Designing a minibinder against the RimI acetylase of Pseudidiomarina

The binder covers a mixed surface of ribosomal protein S18 acetylase RimI from Pseudidiomarina: strands bearing aromatic and aliphatic side chains, bordered by helices and loops that also carry polar and charged groups. Every structure and outcome described here is a model's prediction, and none has been checked by experiment.

Target sequence: MAFDIRPASRQDVEQLAALEFQTYGADGYPSALFYQALVQWPDGFFVATRGQQVCGYVLATPGTDHTLWVMSLLIAESARGQGIGRQLMQYLLDQLRAKPTNYTQIALTVAPDNQHALRLYQQLGFQQRESIPNFMGPQHDRLLLIATIQ

Starting binder, 94 residues: GITFEELLRDFREYRRNGSDLSKSFSFPFFENGSPFYRSFFNFLFRFMDNKLRLSPSSEEDEDDEDGFTEEQLEEIERVFRAALRRADVVVLDD

In silico complex, binder last:
């Protein structure tokens, strides 16, 4: 079945909060964060849907230094393996590049041993800029990846 | 690495210094790290600061050096922990 990608809206927030809880338990983003993101940063917030069901989302928010920061990219477990994560990221990049914007680049971090994510991000044009050892303590290294917008 | 206590200390300074990230960071992580970490925490600090300022309680006094309530500390820790774990897990498949 086909998936649609569109800007997030208020009707999506409770499903997004449920998806977060299902994936991360109590460590998931609360619904209040999503409501705030809709008001303050709607241009970086997209959902993938199948009918009325939210299957995944991407949230990128403004930072400093003309950089957008990918805060989350999450695909429902039942919807994984279908290219939705790639399509969400590509849609975000295409939207940002199609409009005049103050942002010159978009950034994210990824665990070095997550080869699937690394390959995906590299295919989307992200390049490794920095290795960050021991981000959250021993054995929690991160790679900082950046793609240009303009 | 970064501990929650270090993040909370910087968040308190962020709030005291008029929500200016450039003045609040004393962590080697921010001083020696990429400017992109400042962007990462800018969203989180702003989100939490806005949430706490909308509280109907006496915490409206921004000069107050009172600590956060236990409920506030739990919420701050939960949101920061979630965001730090997001930085570890961004894409799960294709």
């Amino acid at each position: 079945m086909a998936f649609d990608i569109r800007p997030a809206s208020r009707q999506d927030v409770e499903q997004l909060a449920a998806l977060e809880f299902q994936t991360y338990g109590a460590d998931g983003y609360p619904s209040a964060l999503f409501y705030q993101a809709l008001v303050q940063w709607p241009d970086g917030f997209f959902v993938a849907t199948r009918g009325q069901q939210v299957c995944g989302y991407v949230l990128a928010t403004p930072g400093t230094d003309h950089t957008l920061w990918v805060m989350s990219l999450l695909i429902a477990e039942s919807a994984r393996g279908q290219g939705i994560g790639r399509q969400l990221m590509q849609y975000l990049l295409d939207q940002l590049r199609a409009k005049p914007t103050n942002y010159t680049q978009i950034a994210l971090t990824v665990a070095p041993d997550n080869q699937h994510a690394l390959r995906l991000y590299q295919q989307l044009g992200f390049q490794q800029r920095e290795s960050i050892p021991n981000f959250m303590g021993p054995q929690h290294d991160r790679l900082l990846l950046i793609a240009t917008i303009q | 690495g970064i501990t929650f206590e270090e993040l909370l200390r910087d968040f308190r300074e962020y709030r005291r210094n008029g929500s200016d990230l450039s003045k609040s960071f004393s962590f080697p992580f921010f001083e020696n790290g990429s400017p992109f970490y400042r962007s990462f925490f800018n969203f989180l600090f702003r989100f939490m600061d806005n949430k706490l300022r909308l509280s109907p309680s006496s915490e409206e006094d921004e000069d107050d050096e009172d600590g956060f309530t236990e409920e506030q500390l739990e919420e701050i820790e939960r949101v920061f922990r979630a965001a730090l774990r997001r930085a570890d897990v961004v894409v799960l498949d294709d």

At the start, the binder's third helix lays F36, F40, F43 and F47 across a largely nonpolar stretch that includes target W69, M71, W41 and L33. Its fourth helix forms salt bridges with target E20, D27 and R142, and its tail reaches the target loop around R80. Each design is compared with the incumbent, the best one so far. Swaps always refer to binder residues.

1. R86->Y, A87->E and D94->N together are predicted to diminish binding. In the starting binder, R86 in the fourth helix pairs with target E20 and lies against target Y24 and Y29, the A87 backbone hydrogen-bonds to target T109, and terminal D94 touches target G83. The variant cannot be placed reliably, so its contacts are unknown. Tyrosine cannot form the salt bridge, which is one possible cost.

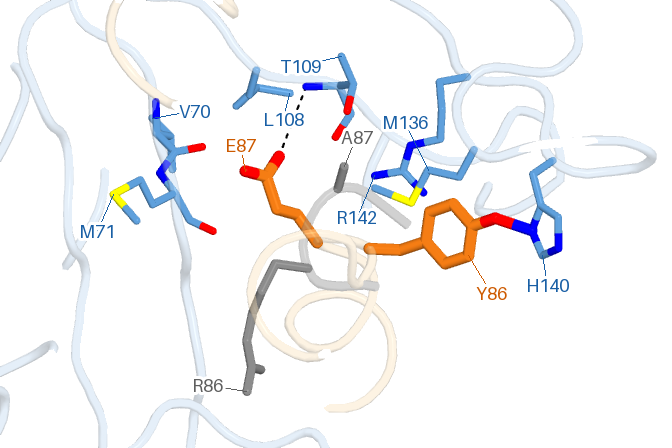
The R86->Y and A87->E swaps near target M71, T109 and R142, with old side chains in gray, new ones in orange and target residues in blue. Dashes in these pictures mark polar contacts in a single prediction; the discussion ignores those that don't recur across predictions.

2. With A87->M and D94->N, the design comes out behind in the prediction. Again the model settles on no dependable arrangement, although binder R86 is retained. A larger residue at 87 may crowd the backbone's approach to target T109, but both designs so far also neutralize D94, so the causes cannot be separated.

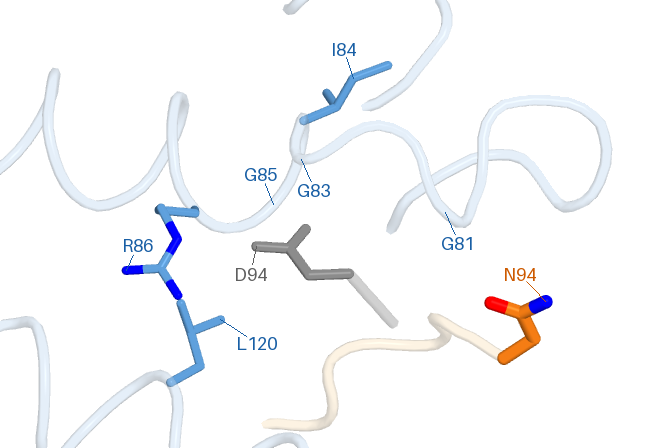
The D94->N swap near target G81, G83 and L120.

3. R78->Q and V89->D are predicted to boost binding greatly. In the fourth helix, R78 rests on target A26, whereas glutamine hydrogen-bonds to the backbone of target G28 and lies against target P30. Its amide seems well suited to this loop. Tail position 89 only grazes target Y24 with either side chain. The binder also shifts, bringing R46 and N50 to target Q40 and giving up the hydrogen bond from G1 to target N134, so the gain may be spread widely. This design becomes the incumbent.

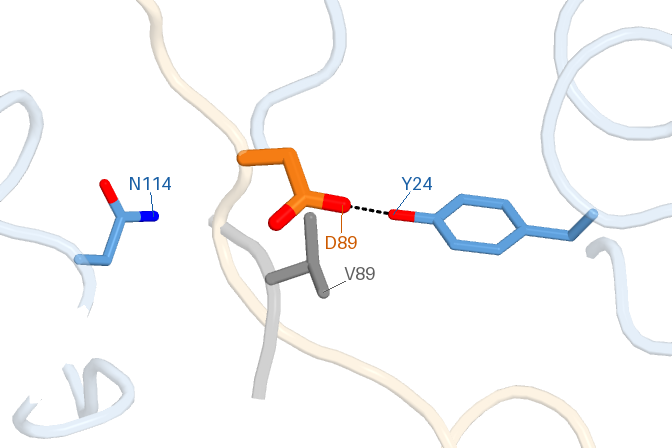
The V89->D swap beside target Y24 and N114.

4. The design with F47->H and L54->Y is expected to be a much weaker binder. Both positions lie in the third helix, with F47 covering target L33 and Q36, and L54 also meeting target Q36. No trustworthy placement emerges for the variant. A polar histidine plausibly makes a poorer partner for the target's leucine, though the bulkier tyrosine could contribute.

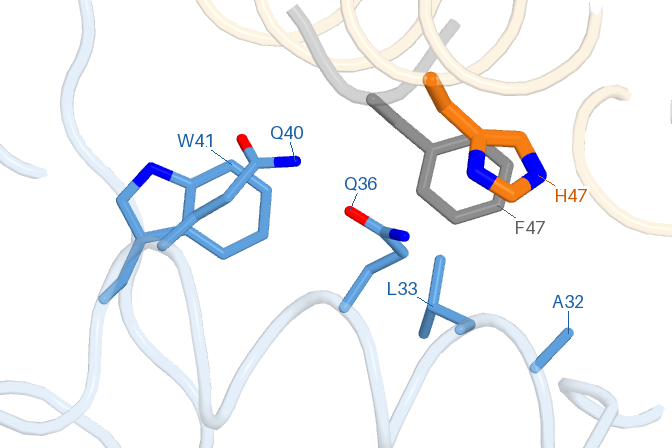
The F47->H swap among target A32, L33, Q36, Q40 and W41.

5. Combining P35->Y with F43->L puts the design far behind in the prediction. In the incumbent's third helix, P35 only brushes target W69, while F43 nestles among target L33, W41, T61 and M71. The variant's position is uncertain. Leucine may be too small for that hydrophobic pocket, but the effect of replacing proline is unresolved.

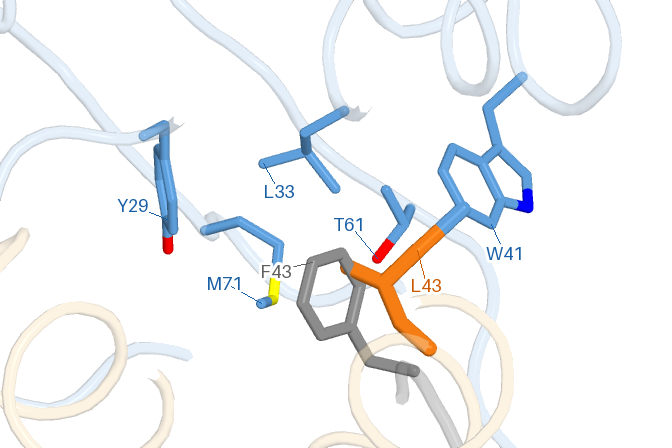
The F43->L swap among target Y29, L33, W41, T61 and M71.

6. N50->G with L92->E comes out ahead in the prediction. Glycine gives up the hydrogen bond from N50, in the third helix, to target Q40 and makes only slight contact. In the tail, L92 sits against target L120, whereas glutamate lies against target R80. The opposite charges may help, although no salt bridge is modelled. Binder F40 also gains contact with target F135, and binder F47 with target A32. Both swaps pass into the new incumbent.

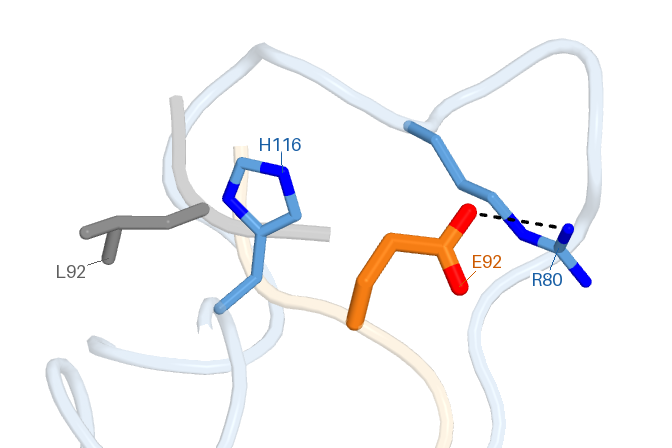
The L92->E swap near target R80 and H116.

7. F36->V, F43->L and D88->F are predicted to diminish binding sharply. Valine at 36 keeps target W69, I132 and F135, trading target T109 for L144. Position 88, in the fourth helix, goes from marginal contact to resting on target M71. Leucine at 43 retains target W41, T61 and M71 but no longer reaches target Y29 or L33, which suggests an underfilled pocket. The incumbent stays.

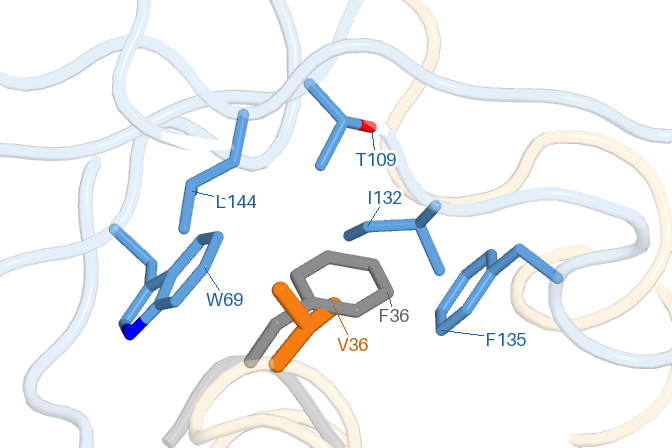
The F36->V swap among target W69, T109, I132, F135 and L144.

8. G1->A, F47->L and D93->N yield what is expected to be a far weaker binder. In the incumbent, G1 has no consistent partner, F47 spans target A32, L33 and Q36, and tail residue D93 touches target L120. The model cannot place the variant with confidence. If position 47 is responsible, hydrophobicity alone is not enough there, and the broad phenyl ring may matter.

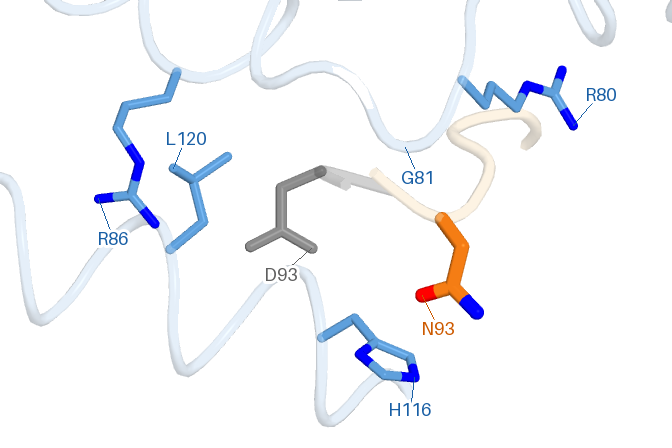
The D93->N swap near target R80, H116 and L120.

9. R46->A, F68->L and D88->F leave predicted binding about unchanged. Alanine in the third helix loses the R46 side-chain hydrogen bond to target Q40 but keeps the backbone one. Loop position 68 stays clear of the target. F88 rests on target F135, with backbone hydrogen bonds to target T109 and R142, while binder F40 loses its contact with target F135. Gains and losses may cancel, and the swaps are not kept.

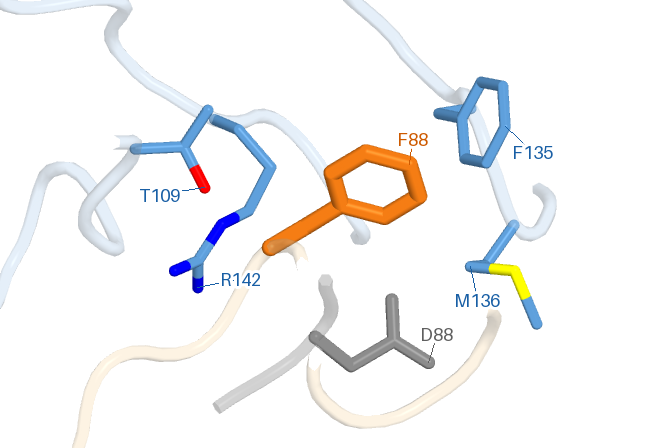
The D88->F swap near target T109, F135, M136 and R142.

10. For F43->L with G50->A, the prediction is a steep drop in binding. Leucine keeps target W41 and M71 but loses target Y29, L33 and T61, and neighbouring binder residues Y37, S39 and F40 shed contacts too. Position 50 remains peripheral. F43->L has now accompanied large predicted losses with different companion swaps, which points to a need for the larger ring, although it has not been tried alone.

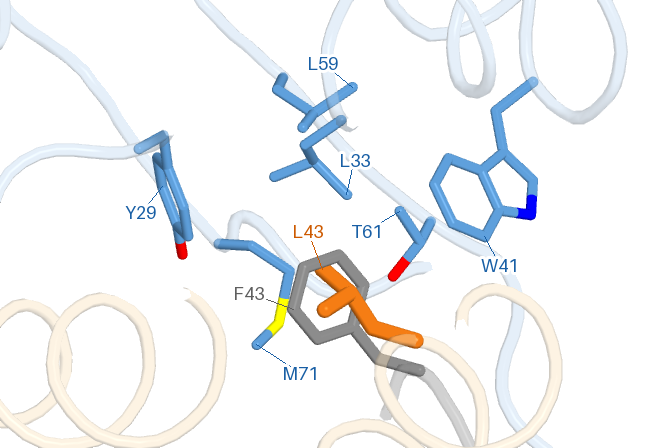
The F43->L swap among target Y29, L33, W41, T61 and M71.

11. The design with D88->F and D94->S comes out roughly level in the prediction. D88 scarcely reaches target A111 and R142, whereas phenylalanine settles among target V70, M71, S72, L73 and Y121. The terminal residue exchanges a hydrogen bond to the backbone of target G83 for one from its own backbone to target H116. The contacts do not explain why the extra packing brings no net gain, though F88's shifting partners across designs suggest it has no settled site. The incumbent stands.

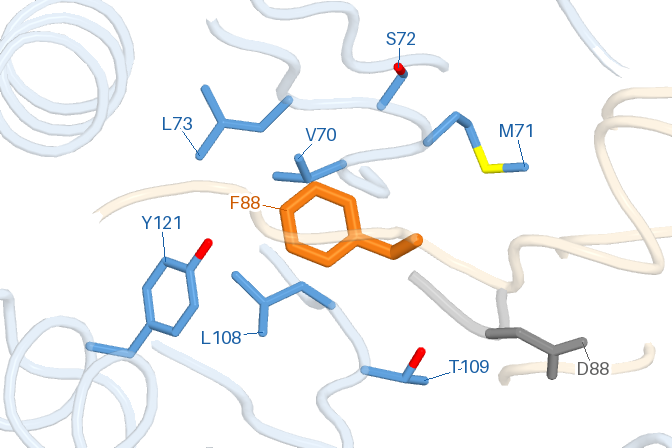
The D88->F swap among target V70, M71, S72, L73 and Y121.

12. F36->I and F40->D are predicted to diminish binding severely. In the incumbent, F36 contacts target W69, T109, I132 and F135, and F40, a helical turn away, contacts target M71 and F135. The variant has no reliable placement. Aspartate is the likelier cause, since burying a charge against methionine and phenylalanine is costly, but isoleucine cannot be excluded.

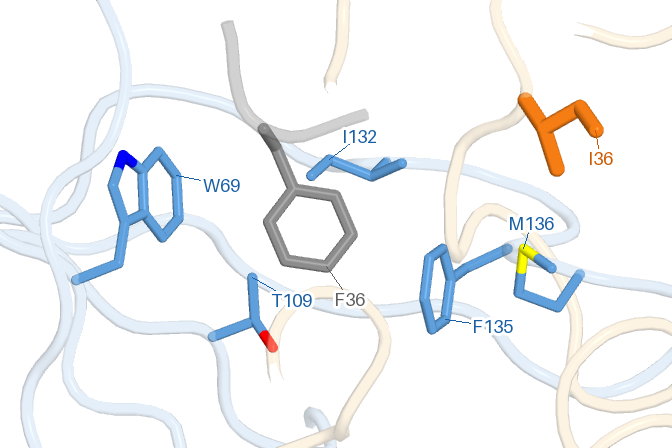
The F36->I swap near target W69, T109, I132 and F135.

13. With F47->M, E75->D and V79->I, the design falls far behind in the prediction. Methionine leaves target A32, L33 and Q36 for target W41. In the fourth helix, position 75 still touches target A32, while isoleucine at 79 keeps target P30 and L33 but loses target Y29. Binder R46 also loses its backbone hydrogen bond to target Q40. As with histidine and leucine, the result is consistent with position 47 preferring phenylalanine.

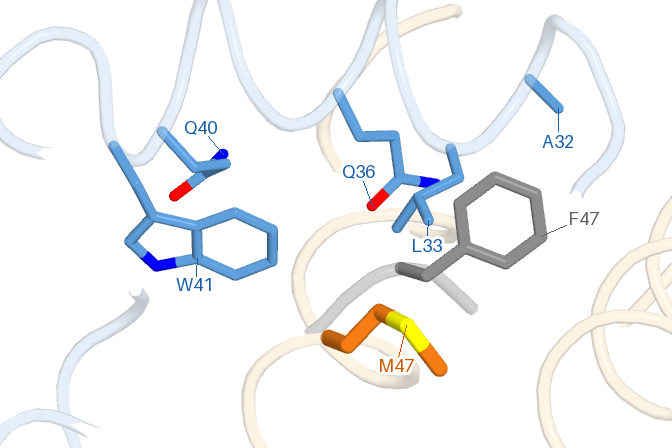
The F47->M swap among target A32, L33, Q36, Q40 and W41.

14. The design carrying R81->K, A82->K and R86->W is expected to be a much weaker binder. In the incumbent's fourth helix, R81 pairs with target D27 and A82 fits against target G28 and Y29. Binder R86 bridges to target E20, hydrogen-bonds to target S72 and lies along target Y24 and Y29. The variant's arrangement is unresolved. Tryptophan, like tyrosine earlier, lacks the charge to pair with target E20, and lysine may crowd the space alanine occupies.

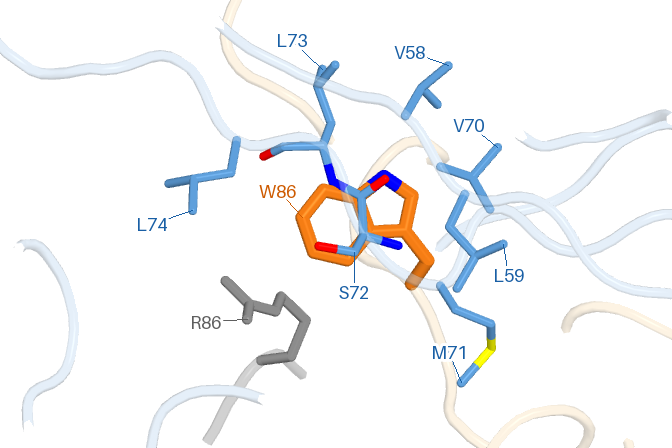
The R86->W swap near target L59, M71, S72 and L73.

15. F36->V, N42->H and K51->L, all in the third helix, are predicted to boost binding. Valine retains target W69, T109, I132 and F135 and adds target L144, while binder P35 comes to rest on target W69. Histidine preserves the hydrogen bond from position 42 to the backbone of target P62, and position 51 stays at the fringe. A compact side chain at 36 may let the helix sit closer, though no swap can be credited alone. The result also suggests that valine was not the main liability in design 7. This design becomes the incumbent.

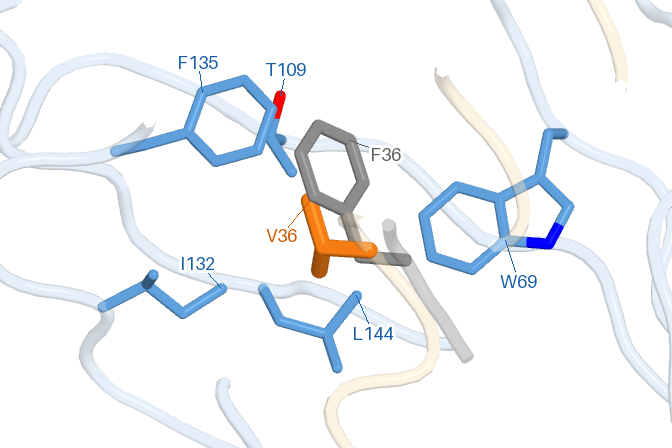
The F36->V swap against target W69, T109, I132, F135 and L144.

Design 15 is the best overall. It carries F36->V, N42->H, N50->G, K51->L, R78->Q, V89->D and L92->E, has a confidently modelled interface, and is expected to be a far stronger binder than the starting design.

Final binder: GITFEELLRDFREYRRNGSDLSKSFSFPFFENGSPVYRSFFHFLFRFMDGLLRLSPSSEEDEDDEDGFTEEQLEEIEQVFRAALRRADDVVEDD

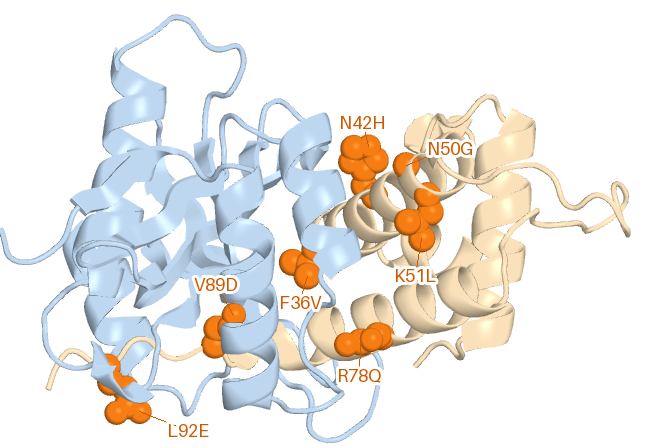
The whole final complex, with the target in pale blue, the binder in pale orange and side chains that differ from the start as orange spheres.

The predictions favor a hydrophobic face on the binder's third helix, with phenylalanine at 43 filling the pocket of target Y29, L33, W41, T61 and M71, and another at 47 covering target A32, L33 and Q36. They also favor keeping binder F40 against target F135, while valine suffices at 36 beside target W69 and I132. In the fourth helix, the favored pattern is glutamine at 78 for the backbone around target G28, small nonpolar residues at 79 and 82 against target Y29, and arginine at 86 for target E20. Acidic tail residues at 89 and 92, near target Y24 and R80, accompany predicted gains.

The predictions argue against leucine at 43, replacing F47, a charge at 40, aromatics at 86 and larger residues at 87, and show no net benefit from phenylalanine at 88. Because every design combines swaps, these preferences remain inferences, best supported at binder positions 43 and 47.